Client: I have a small three-helix protein, 82 residues long, that is meant to bind a bacterial protein. What is the target, and where does the binder sit on it?
The target sequence is: MTSLRNALVCSLLLLASTASPALAGQLVLEEFFRGKTVGKGVFESKIAGVYRPFTVYLKGTWNARTFTLRLREDFVYEDGERDTKTWFFQKVANGRYIGQRADVIAPSNVRTDGNGALRFSYVAELETENGPLLLKFDDTLTQIDRRTVRNTARVMKAGFTIGTVDLTFKK
The starting binder sequence is: MKKKEKKKIIKKIKKVLKRLKEFFIKIMKKSYGMSEEEAEKLFKKFEDEAERLLKKIMEKGDPDELNKLRMKFFEIFLSFLR

Modelled complex:
């Protein structure tokens, strides 16, 4: 009686399921971030009433002899402030890297979560007008599709979450 | 123009300071074993500095500088934590 319409509705739901974000395999940093990439994100702290949008311009260079991705990040904040950070990610296995950055206290172990995302934690020393400030970051990188990676982070001080970063990279 | 904007900014800053105070006291009691009275006295020092900075920025009357003020308060606040 209504079976053809129900079959068409079910077909549409199946198409929507197949059109969901790509079932990406393992995110491979040197494949996605090689060359130029642009990210747009925001730092937010609800307790401090801070909402700070930014754009980040990335330039990635892969050295196949050392298995190292050099990733330069040029930040432009909506309030006009600029900053530059450079990550080095040395690949040590599929889904595993050792990450280093000049303002990061110790090398960070970047590891797959088993579902294709990469997770890592680090302590960065930020320069402020009131001296150096140590903050801990817990990052997750998730490939949404071939040209899109989402980077989310918790920002912590004294064992408490003080803010979040939500950032999307596009090719 | 300026008077209405100043009142809104002061109200927003007072809300932020209230939230920071509640969070600060919680941390000092839980993580450092400080009494609420001791934590309030310590927070008062930050509050006084925040009021000084707010006064200076309000004399300039630049709304864009006020958007940066919250980040500056936050950086100072975080510097009181270990």
């Amino acid at each position: 009686m209504t079976s053809l319409r129900n079959a068409l509705v079910c077909s549409l739901l199946l198409l929507a399921s197949t059109a969901s974000p790509a079932l990406a395999g393992q995110l491979v940093l040197e494949e996605f971030f090689r060359g130029k990439t642009v990210g747009k994100g925001v730092f937010e702290s609800k307790i401090a009433g801070v909402y700070r949008p930014f754009t980040v311009y990335l330039k990635g260079t892969w050295n196949a002899r050392t298995f190292t991705l050099r990733l330069r990040e040029d930040f432009v904040y909506e309030d006009g402030e600029r900053d530059t950070k450079t990550w080095f990610f040395q690949k040590v296995a599929n889904g595993r890297y050792i990450g280093q950055r000049a303002d990061v206290i110790a090398p960070s172990n970047v590891r797959t979560d088993g579902n294709g995302a990469l997770r890592f934690s680090y302590v960065a020393e930020l320069e402020t007008e009131n001296g150096p400030l140590l903050l801990k970051f817990d990052d997750t990188l998730t490939q949404i599709d071939r040209r899109t990676v989402r980077n989310t982070a918790r920002v912590m001080k004294a064992g408490f979450t003080i803010g979040t970063v939500d950032l999307t990279f596009k090719k | 123009m300026k008077k209405k904007e100043k009142k809104k900014i002061i109200k927003k800053i007072k809300k932020v300071l209230k939230r920071l105070k509640e969070f600060f006291i919680k941390i000092m009691k839980k993580s450092y074993g400080m009494s609420e009275e001791e934590a309030e006295k310590l927070f008062k020092k930050f509050e006084d500095e925040a009021e000084r900075l707010l006064k200076k920025i309000m004399e300039k009357g630049d709304p864009d500088e006020l958007n940066k003020l919250r980040m500056k308060f936050f950086e100072i606040f975080l510097s009181f934590l270990r």

Consultant: The target is a DUF3833 family protein from Alphaproteobacteria, and the sequence may be only one domain of it. Every structure and outcome we discuss is computed, not measured, so any of them may be mistaken.

The site has a greasy centre, formed by the target's Phe43, Ile47, Ala48, Val50, Leu133, Phe160 and Ile162. Around it lie exposed backbone at Lys46 and Gly49, acidic Asp79 and Glu81, and a polar stretch from Thr128 to Gly131. The binder covers this with helices 1 and 3. On helix 1, Val16, Leu20, Phe23 and Ile27 face the greasy centre, and Arg19 hydrogen-bonds to the backbone of the target's Lys46. On helix 3, Phe74 and Leu78 lie against the same centre, while Lys68, Glu75 and Leu81 reach its surroundings.

Client: The first candidate makes three substitutions on helix 3: K68R, L78Q and L81F. Is its predicted binding to the target higher or lower?

Consultant: Lower, according to the prediction, so the starting binder remains the working design. Before the change, Lys68 rests against the target's Asp79, Leu78 fits among Leu133, Lys157 and Ile162, and Leu81 touches Lys157. With all three replaced, the model finds no reliable placement for the binder, so the new contacts can't be read. Polar Gln78 probably suits that greasy pocket poorly, but the three effects can't be separated.

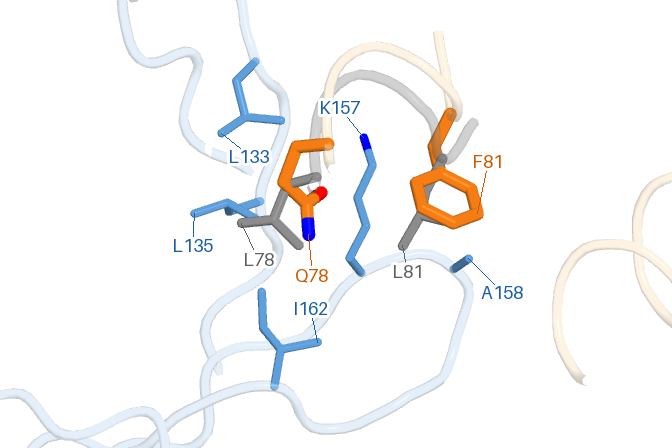
L78Q and L81F in close-up, with the old side chains gray, the new ones orange, and the target's Leu133, Leu135, Lys157, Ala158 and Ile162 blue. Each close-up shows one of several predicted models, with close polar atoms joined by dashes; a bond that most other predictions lack is treated as absent in the text.

Client: Next, K68Q and S79H together, both on helix 3. How do they alter the way the binder recognises the target?

Consultant: Recognition is predicted to improve, and this pair becomes the working design. Gln68 loses the contact Lys68 had with the target's Asp79. Ser79 only grazes Leu133, whereas His79 hydrogen-bonds to Thr128 and sits against Asn130, Gly131 and Leu133. Nearby, the binder's Glu75 gains hydrogen bonds to Thr128, Asn130 and the backbone of Glu129. A larger side chain that can still hydrogen-bond plausibly suits this polar stretch, though the two substitutions aren't tested apart here.

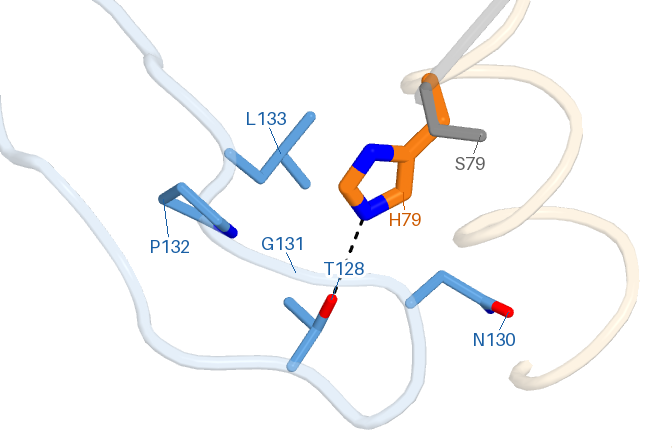
S79H in close-up, with the target's Thr128, Asn130, Gly131, Pro132 and Leu133.

Client: Suppose the candidate carries M71W, F74T and L81D, again on helix 3. Would you call it a stronger or weaker binder, going by the predictions?

Consultant: Much weaker, by prediction, so the working design stays. In it, Met71 touches the target's Val50, Phe74 fills a hollow lined by Phe43, Ser45, Ala48, Val50 and Ile162, and Leu81 lies on Lys157. The altered binder again has no dependable modelled position. Swapping Phe74 for small, partly polar Thr likely gives up greasy contact, but the drop belongs to the set of three.

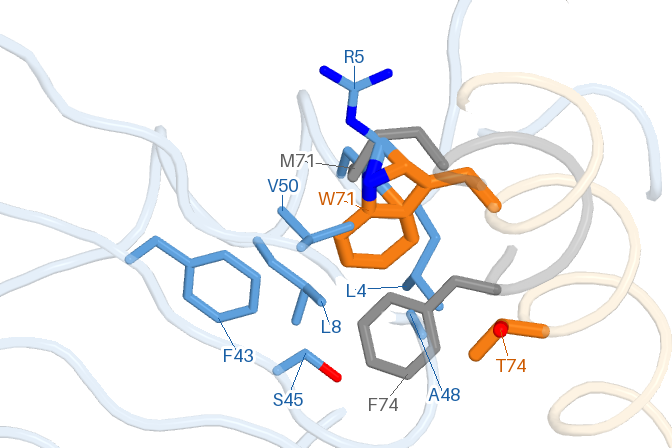
F74T and M71W in close-up, with the target's Leu4, Arg5, Leu8, Phe43, Ser45, Ala48 and Val50.

Client: Now a single substitution near the end of helix 1, Y32D. Is that variant worth synthesizing if I'm after tighter predicted binding?

Consultant: Yes, probably; it is predicted to bind better, and it becomes the working design. The contacts don't say why. Tyr32 has only a marginal contact with the target's Ala158, Asp32 has no lasting one, and the binder's Glu75 even loses its hydrogen bond to Asn130.

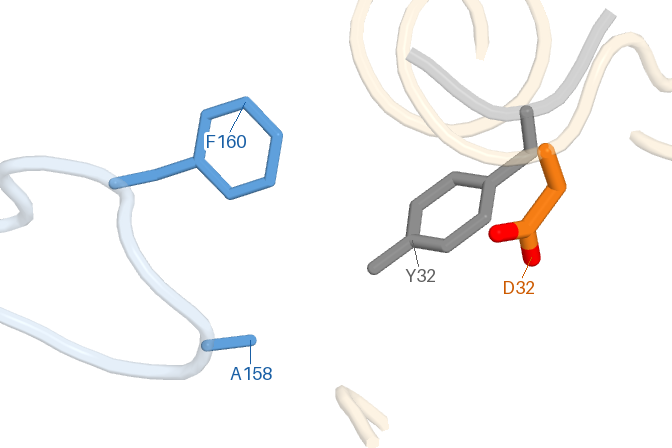
Y32D in close-up, with the target's Ala158 and Phe160.

Client: What about V16H on helix 1 with F74K on helix 3? Is predicted binding higher or lower?

Consultant: Much lower, the model predicts, and the working design is kept. Val16 rests on the target's Ala48, and Phe74 still occupies the hollow of Phe43, Ser45, Ala48, Val50 and Ile162. With both replaced, the binder's position can't be modelled with confidence. A charged Lys in that greasy hollow is a likely problem, though His16 may share the blame.

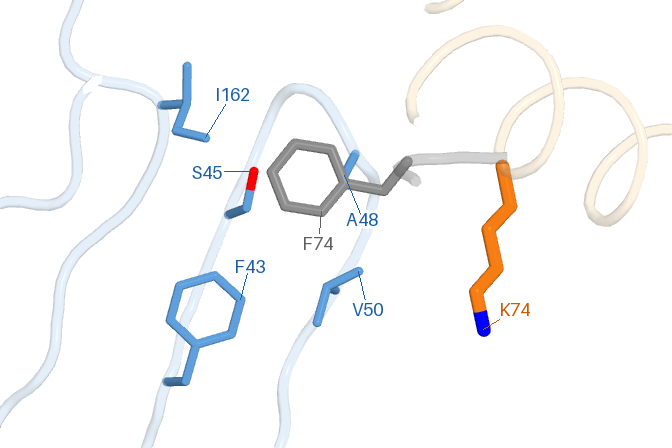
F74K in close-up, with the target's Phe43, Ser45, Ala48, Val50 and Ile162.

Client: Staying at that position, how does F74L on its own alter recognition?

Consultant: It improves recognition, by prediction, and F74L joins the working design. Leu74 keeps its contact with the target's Phe43 and Ala48 but gives up those Phe74 had with Ser45, Val50 and Ile162. So the gain doesn't come from more contacts. Perhaps a smaller greasy side chain simply fits with less crowding.

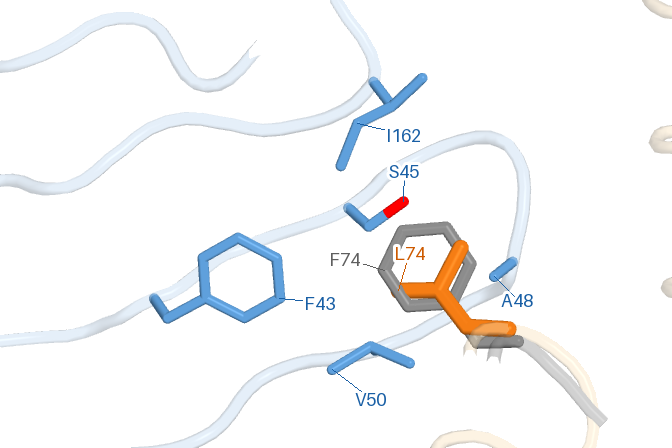
F74L in close-up, with the target's Phe43, Ser45, Ala48, Val50 and Ile162.

Client: If R19N and L20T were made side by side on helix 1, would you expect a stronger or weaker binder?

Consultant: Far weaker, as predicted, so neither is carried forward. Arg19 hydrogen-bonds to the backbone of the target's Lys46, and Asn19 makes no lasting contact. Leu20 lies against Ile47 and Ala48; Thr20 exchanges that for a hydrogen bond to the backbone of Ile47. Asn is shorter than Arg and Thr less greasy than Leu, so either change could hurt, and this candidate can't tell us which does.

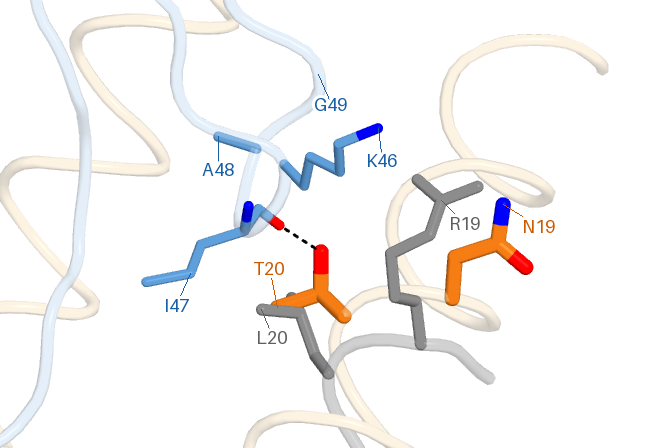
L20T and R19N in close-up, with the target's Lys46, Ile47, Ala48 and Gly49.

Client: Consider H79S, which puts the original serine back on helix 3. Is it worth synthesizing, if the aim is a better predicted binder?

Consultant: No, it probably binds far worse, and His79 stays in the working design. His79 hydrogen-bonds to the target's Thr128 and covers Asn130, Gly131 and Leu133, while Ser79 just skims Asn130 and Leu133. The binder's Glu75 also loses its hydrogen bond to the backbone of Glu129. Serine is probably too small to span this stretch, and since nothing else changes, the predicted loss traces to this position.

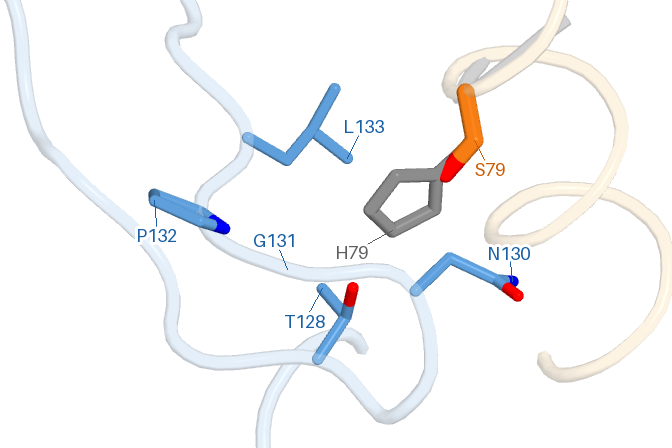
H79S in close-up, with the target's Thr128, Asn130, Gly131, Pro132 and Leu133.

Client: And R70I with F77Y, both on helix 3? Higher or lower predicted binding?

Consultant: Much lower in the prediction, and the working design is unchanged. Arg70 hydrogen-bonds to the backbone of the target's Gly49, but Ile70 only brushes Ala48 and Val50. Position 77 has a slight contact with Ile47 either way. Ile can't replace the hydrogen bond from Arg, which may contribute, but the substitutions come as a pair.

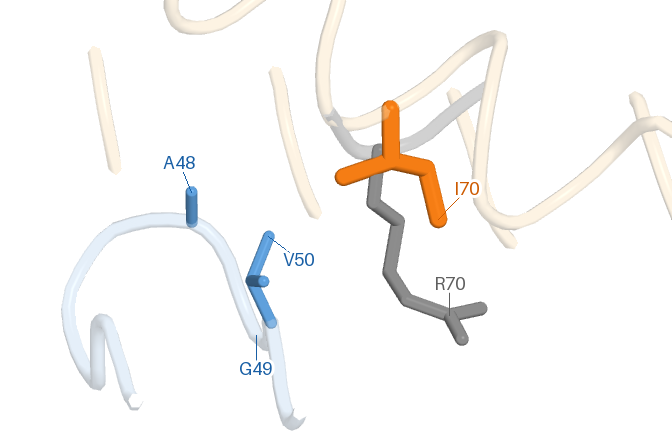
R70I in close-up, with the target's Ala48, Gly49 and Val50.

Client: R19L is a single substitution on helix 1. How does it alter recognition?

Consultant: Recognition is predicted to worsen greatly, so Arg19 stays. Its hydrogen bond to the backbone of the target's Lys46 disappears, and Leu19 has only faint contact with Lys46 and Ile47. A greasy side chain can't make that hydrogen bond, which is the likely reason. Here the position is tested alone, so its importance is clearer than it was with R19N.

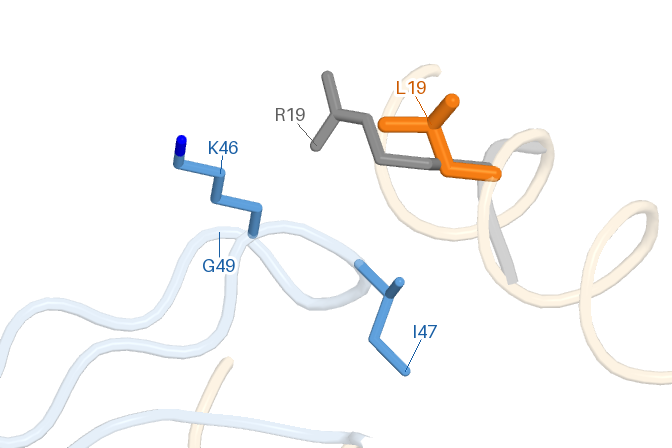
R19L in close-up, with the target's Lys46, Ile47 and Gly49.

Client: Take D64K, N67R and E75I together on helix 3. Stronger or weaker, by the predictions?

Consultant: Stronger, by prediction, and all three enter the working design. Asp64 and Asn67 make no lasting contact beforehand; Lys64 now lies against the target's Gly80, and Arg67 comes lightly up to Asp79. Ile75 keeps the contact with Thr128 but drops Glu75's hydrogen bonds to Thr128 and the backbone of Glu129. The binder's Gln68 also gains a hydrogen bond to the backbone of Asp79. Exchanging negative for positive charge near Asp79 and Glu81 plausibly helps, but the three can't be ranked.

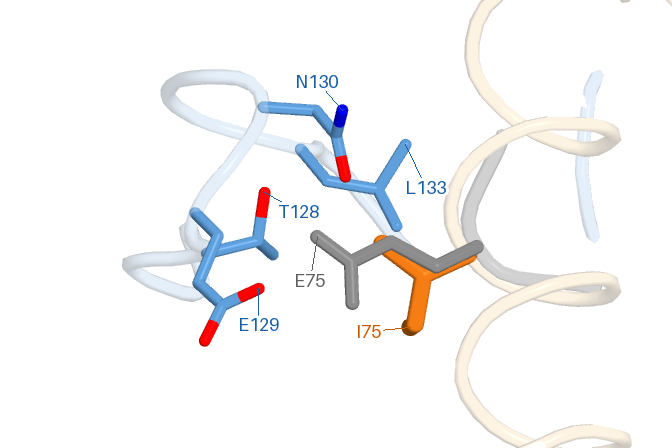
E75I in close-up, with the target's Thr128, Glu129, Asn130 and Leu133.

Client: Is a candidate with E49V on helix 2 and L74A on helix 3 worth synthesizing?

Consultant: No, it is expected to bind far worse, and the working design stands. Glu49 has only a glancing contact with the target's Asn130, which Val49 loses. Leu74 sits against Phe43, Ala48 and Val50, while Ala74 hardly reaches the last two. Ala is probably too small to fill that space, although E49V is not ruled out as a contributor.

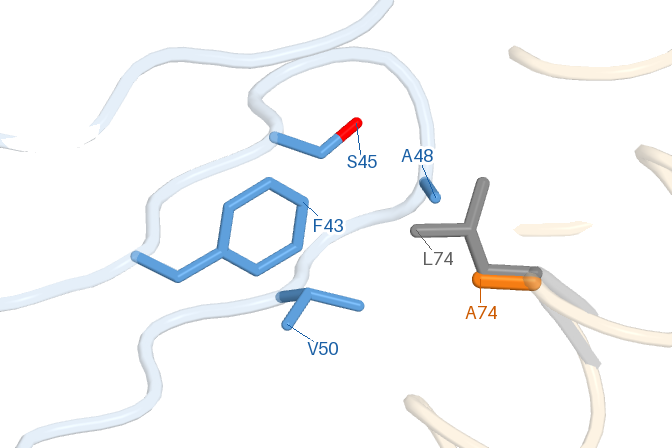
L74A in close-up, with the target's Phe43, Ser45, Ala48 and Val50.

Client: With F23I on helix 1, is predicted binding higher or lower?

Consultant: Neither; it is predicted to be essentially the same, and Phe23 is retained. Both Phe23 and Ile23 rest against the target's Ile47, so one greasy side chain seems able to stand in for the other. The backbone hydrogen bonds from the binder's Leu78 and Leu81 to Lys157 disappear, with no visible penalty in the prediction.

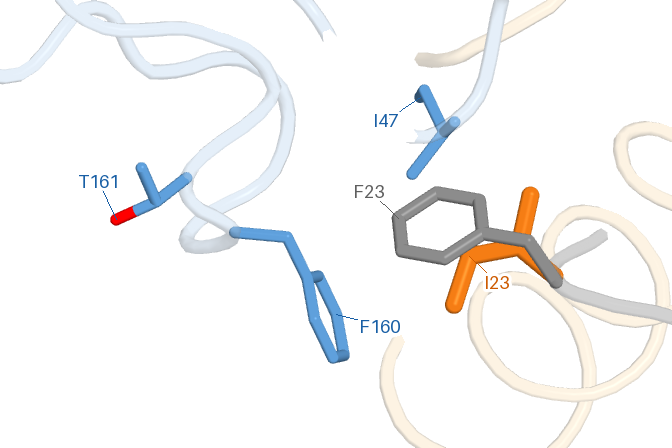
F23I in close-up, with the target's Ile47, Phe160 and Thr161.

Client: How do I27V on helix 1 and R70F on helix 3, made together, alter recognition?

Consultant: They improve it, the model predicts, and both are carried forward. Val27 keeps Ile27's contact with the target's Phe160. Phe70 gives up Arg70's hydrogen bond to the backbone of Gly49 and only skims Ala48, Gly49 and Val50. However, the binder's Lys12 now hydrogen-bonds to that same Gly49 backbone, and Phe23 gains contact with Phe160. Lys12 may make up for the lost arginine, but the pair doesn't show which substitution matters.

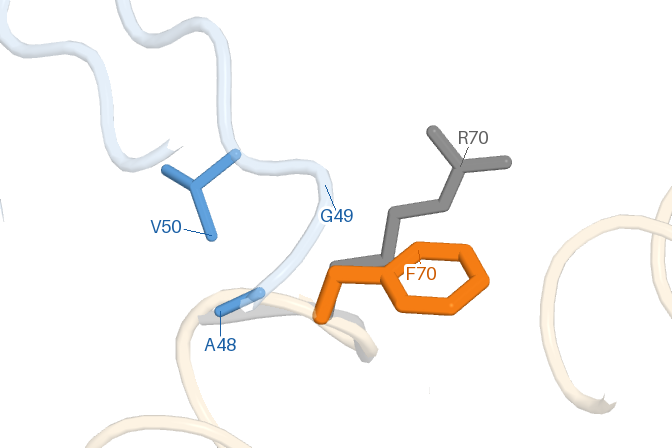
R70F in close-up, with the target's Ala48, Gly49 and Val50.

Client: If L78M were made on helix 3, would you expect a stronger or weaker binder?

Consultant: Far weaker, on the prediction, so Leu78 is kept. Leu78 touches the target's Leu133, Leu135, Lys157 and Ile162; Met78 keeps only Leu133 and Ile162. The binder's Lys64 also loses its contact with Gly80, and Gln68 its hydrogen bond to the backbone of Asp79. Met is also greasy, so its longer, more flexible shape may be what fits badly, but the contacts only partly explain so large a drop.

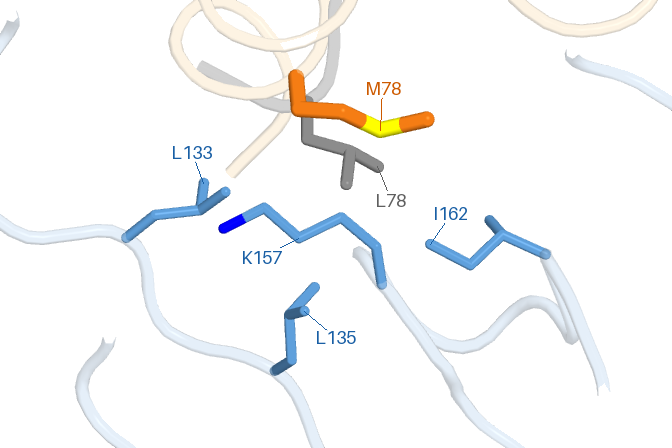
L78M in close-up, with the target's Leu133, Leu135, Lys157 and Ile162.

Client: Is V16A on helix 1 worth synthesizing?

Consultant: Probably not; predicted binding looks unchanged, and Val16 stays. Val16 rests on the target's Ala48, while Ala16 has only light contact with Ile47 and Ala48. Lys12 also loses its hold on Gly49. The small loss of greasy surface seems to matter little here.

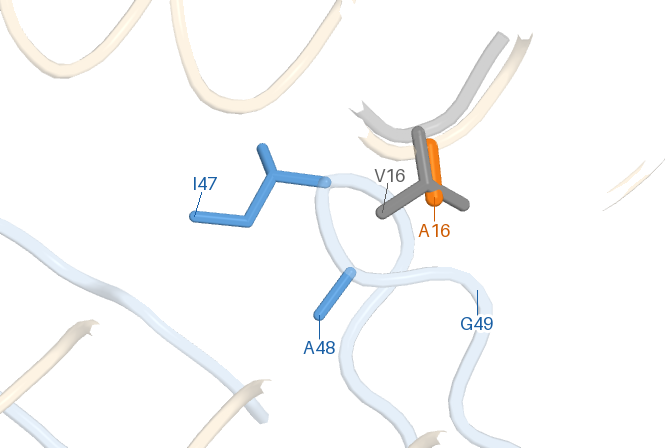
V16A in close-up, with the target's Ile47, Ala48 and Gly49.

Client: And I75D on helix 3: higher or lower predicted binding?

Consultant: Much lower, by prediction, and Ile75 stays. Ile75 sits against the target's Thr128. Asp75 touches Thr128 and Asn130 and hydrogen-bonds to both, yet it also brings a negative charge close to Glu129. That repulsion may outweigh the new hydrogen bonds. Lys64's contact with Gly80 and Gln68's hydrogen bond to the backbone of Asp79 are lost as well.

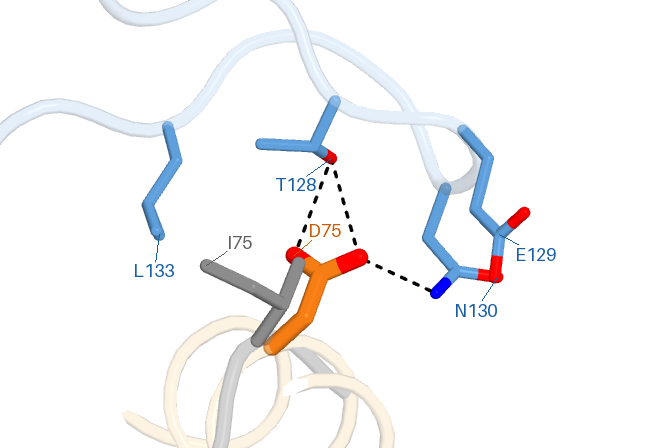
I75D in close-up, with the target's Thr128, Glu129, Asn130 and Leu133.

Client: So which design comes out best overall?

Consultant: The working design that includes I27V and R70F. Relative to the starting binder it also carries Y32D, D64K, N67R, K68Q, F74L, E75I and S79H, and it is predicted to bind far better.
The final binder sequence is: MKKKEKKKIIKKIKKVLKRLKEFFIKVMKKSDGMSEEEAEKLFKKFEDEAERLLKKIMEKGDPKELRQLFMKFLIIFLHFLR

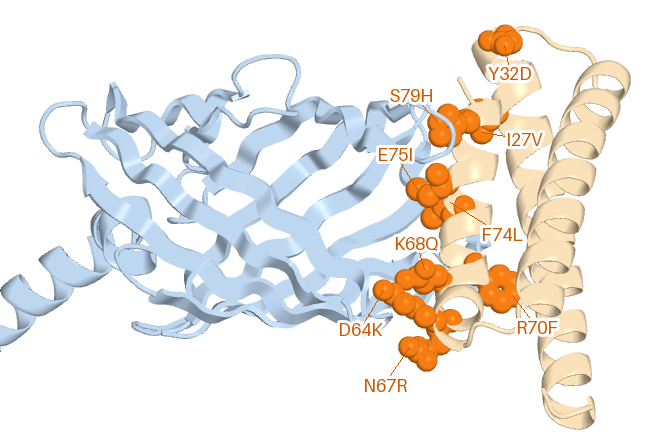
The whole final complex, with the target pale blue, the binder pale orange, and the side chains that differ from the start shown as orange spheres.

Client: What does this target want from a binder?

Consultant: The predictions favor a greasy core with well-chosen polar contacts around it. Leu78 is the firmest core position: even Met is predicted to cost a lot. Position 74 favors Leu, which is predicted to beat Phe when tested alone; Ala, Thr and Lys appear only in weaker combinations. Positions 16 and 23 are more forgiving, since V16A and F23I change little, though V16H appears in a much weaker pair.

Around the core, Arg19 should stay for its hydrogen bond to the backbone of the target's Lys46, and His79 for its reach across Thr128 to Leu133. Near Asp79 and Glu81, basic side chains at 64 and 67 look favorable, but they are tested only together with E75I. At 75, Ile is a sound choice and Asp, beside Glu129, is one to avoid.

Some points stay open. Position 70 accepts Phe alongside I27V, while Ile fails alongside F77Y, so no simple rule follows. Y32D is predicted to help without a visible reason. Met71 and Leu81 are changed only within losing sets, so keeping them is the cautious choice. Above all, the predictions advise against putting polar or undersized side chains into the greasy centre, and against judging a substitution by its number of hydrogen bonds alone.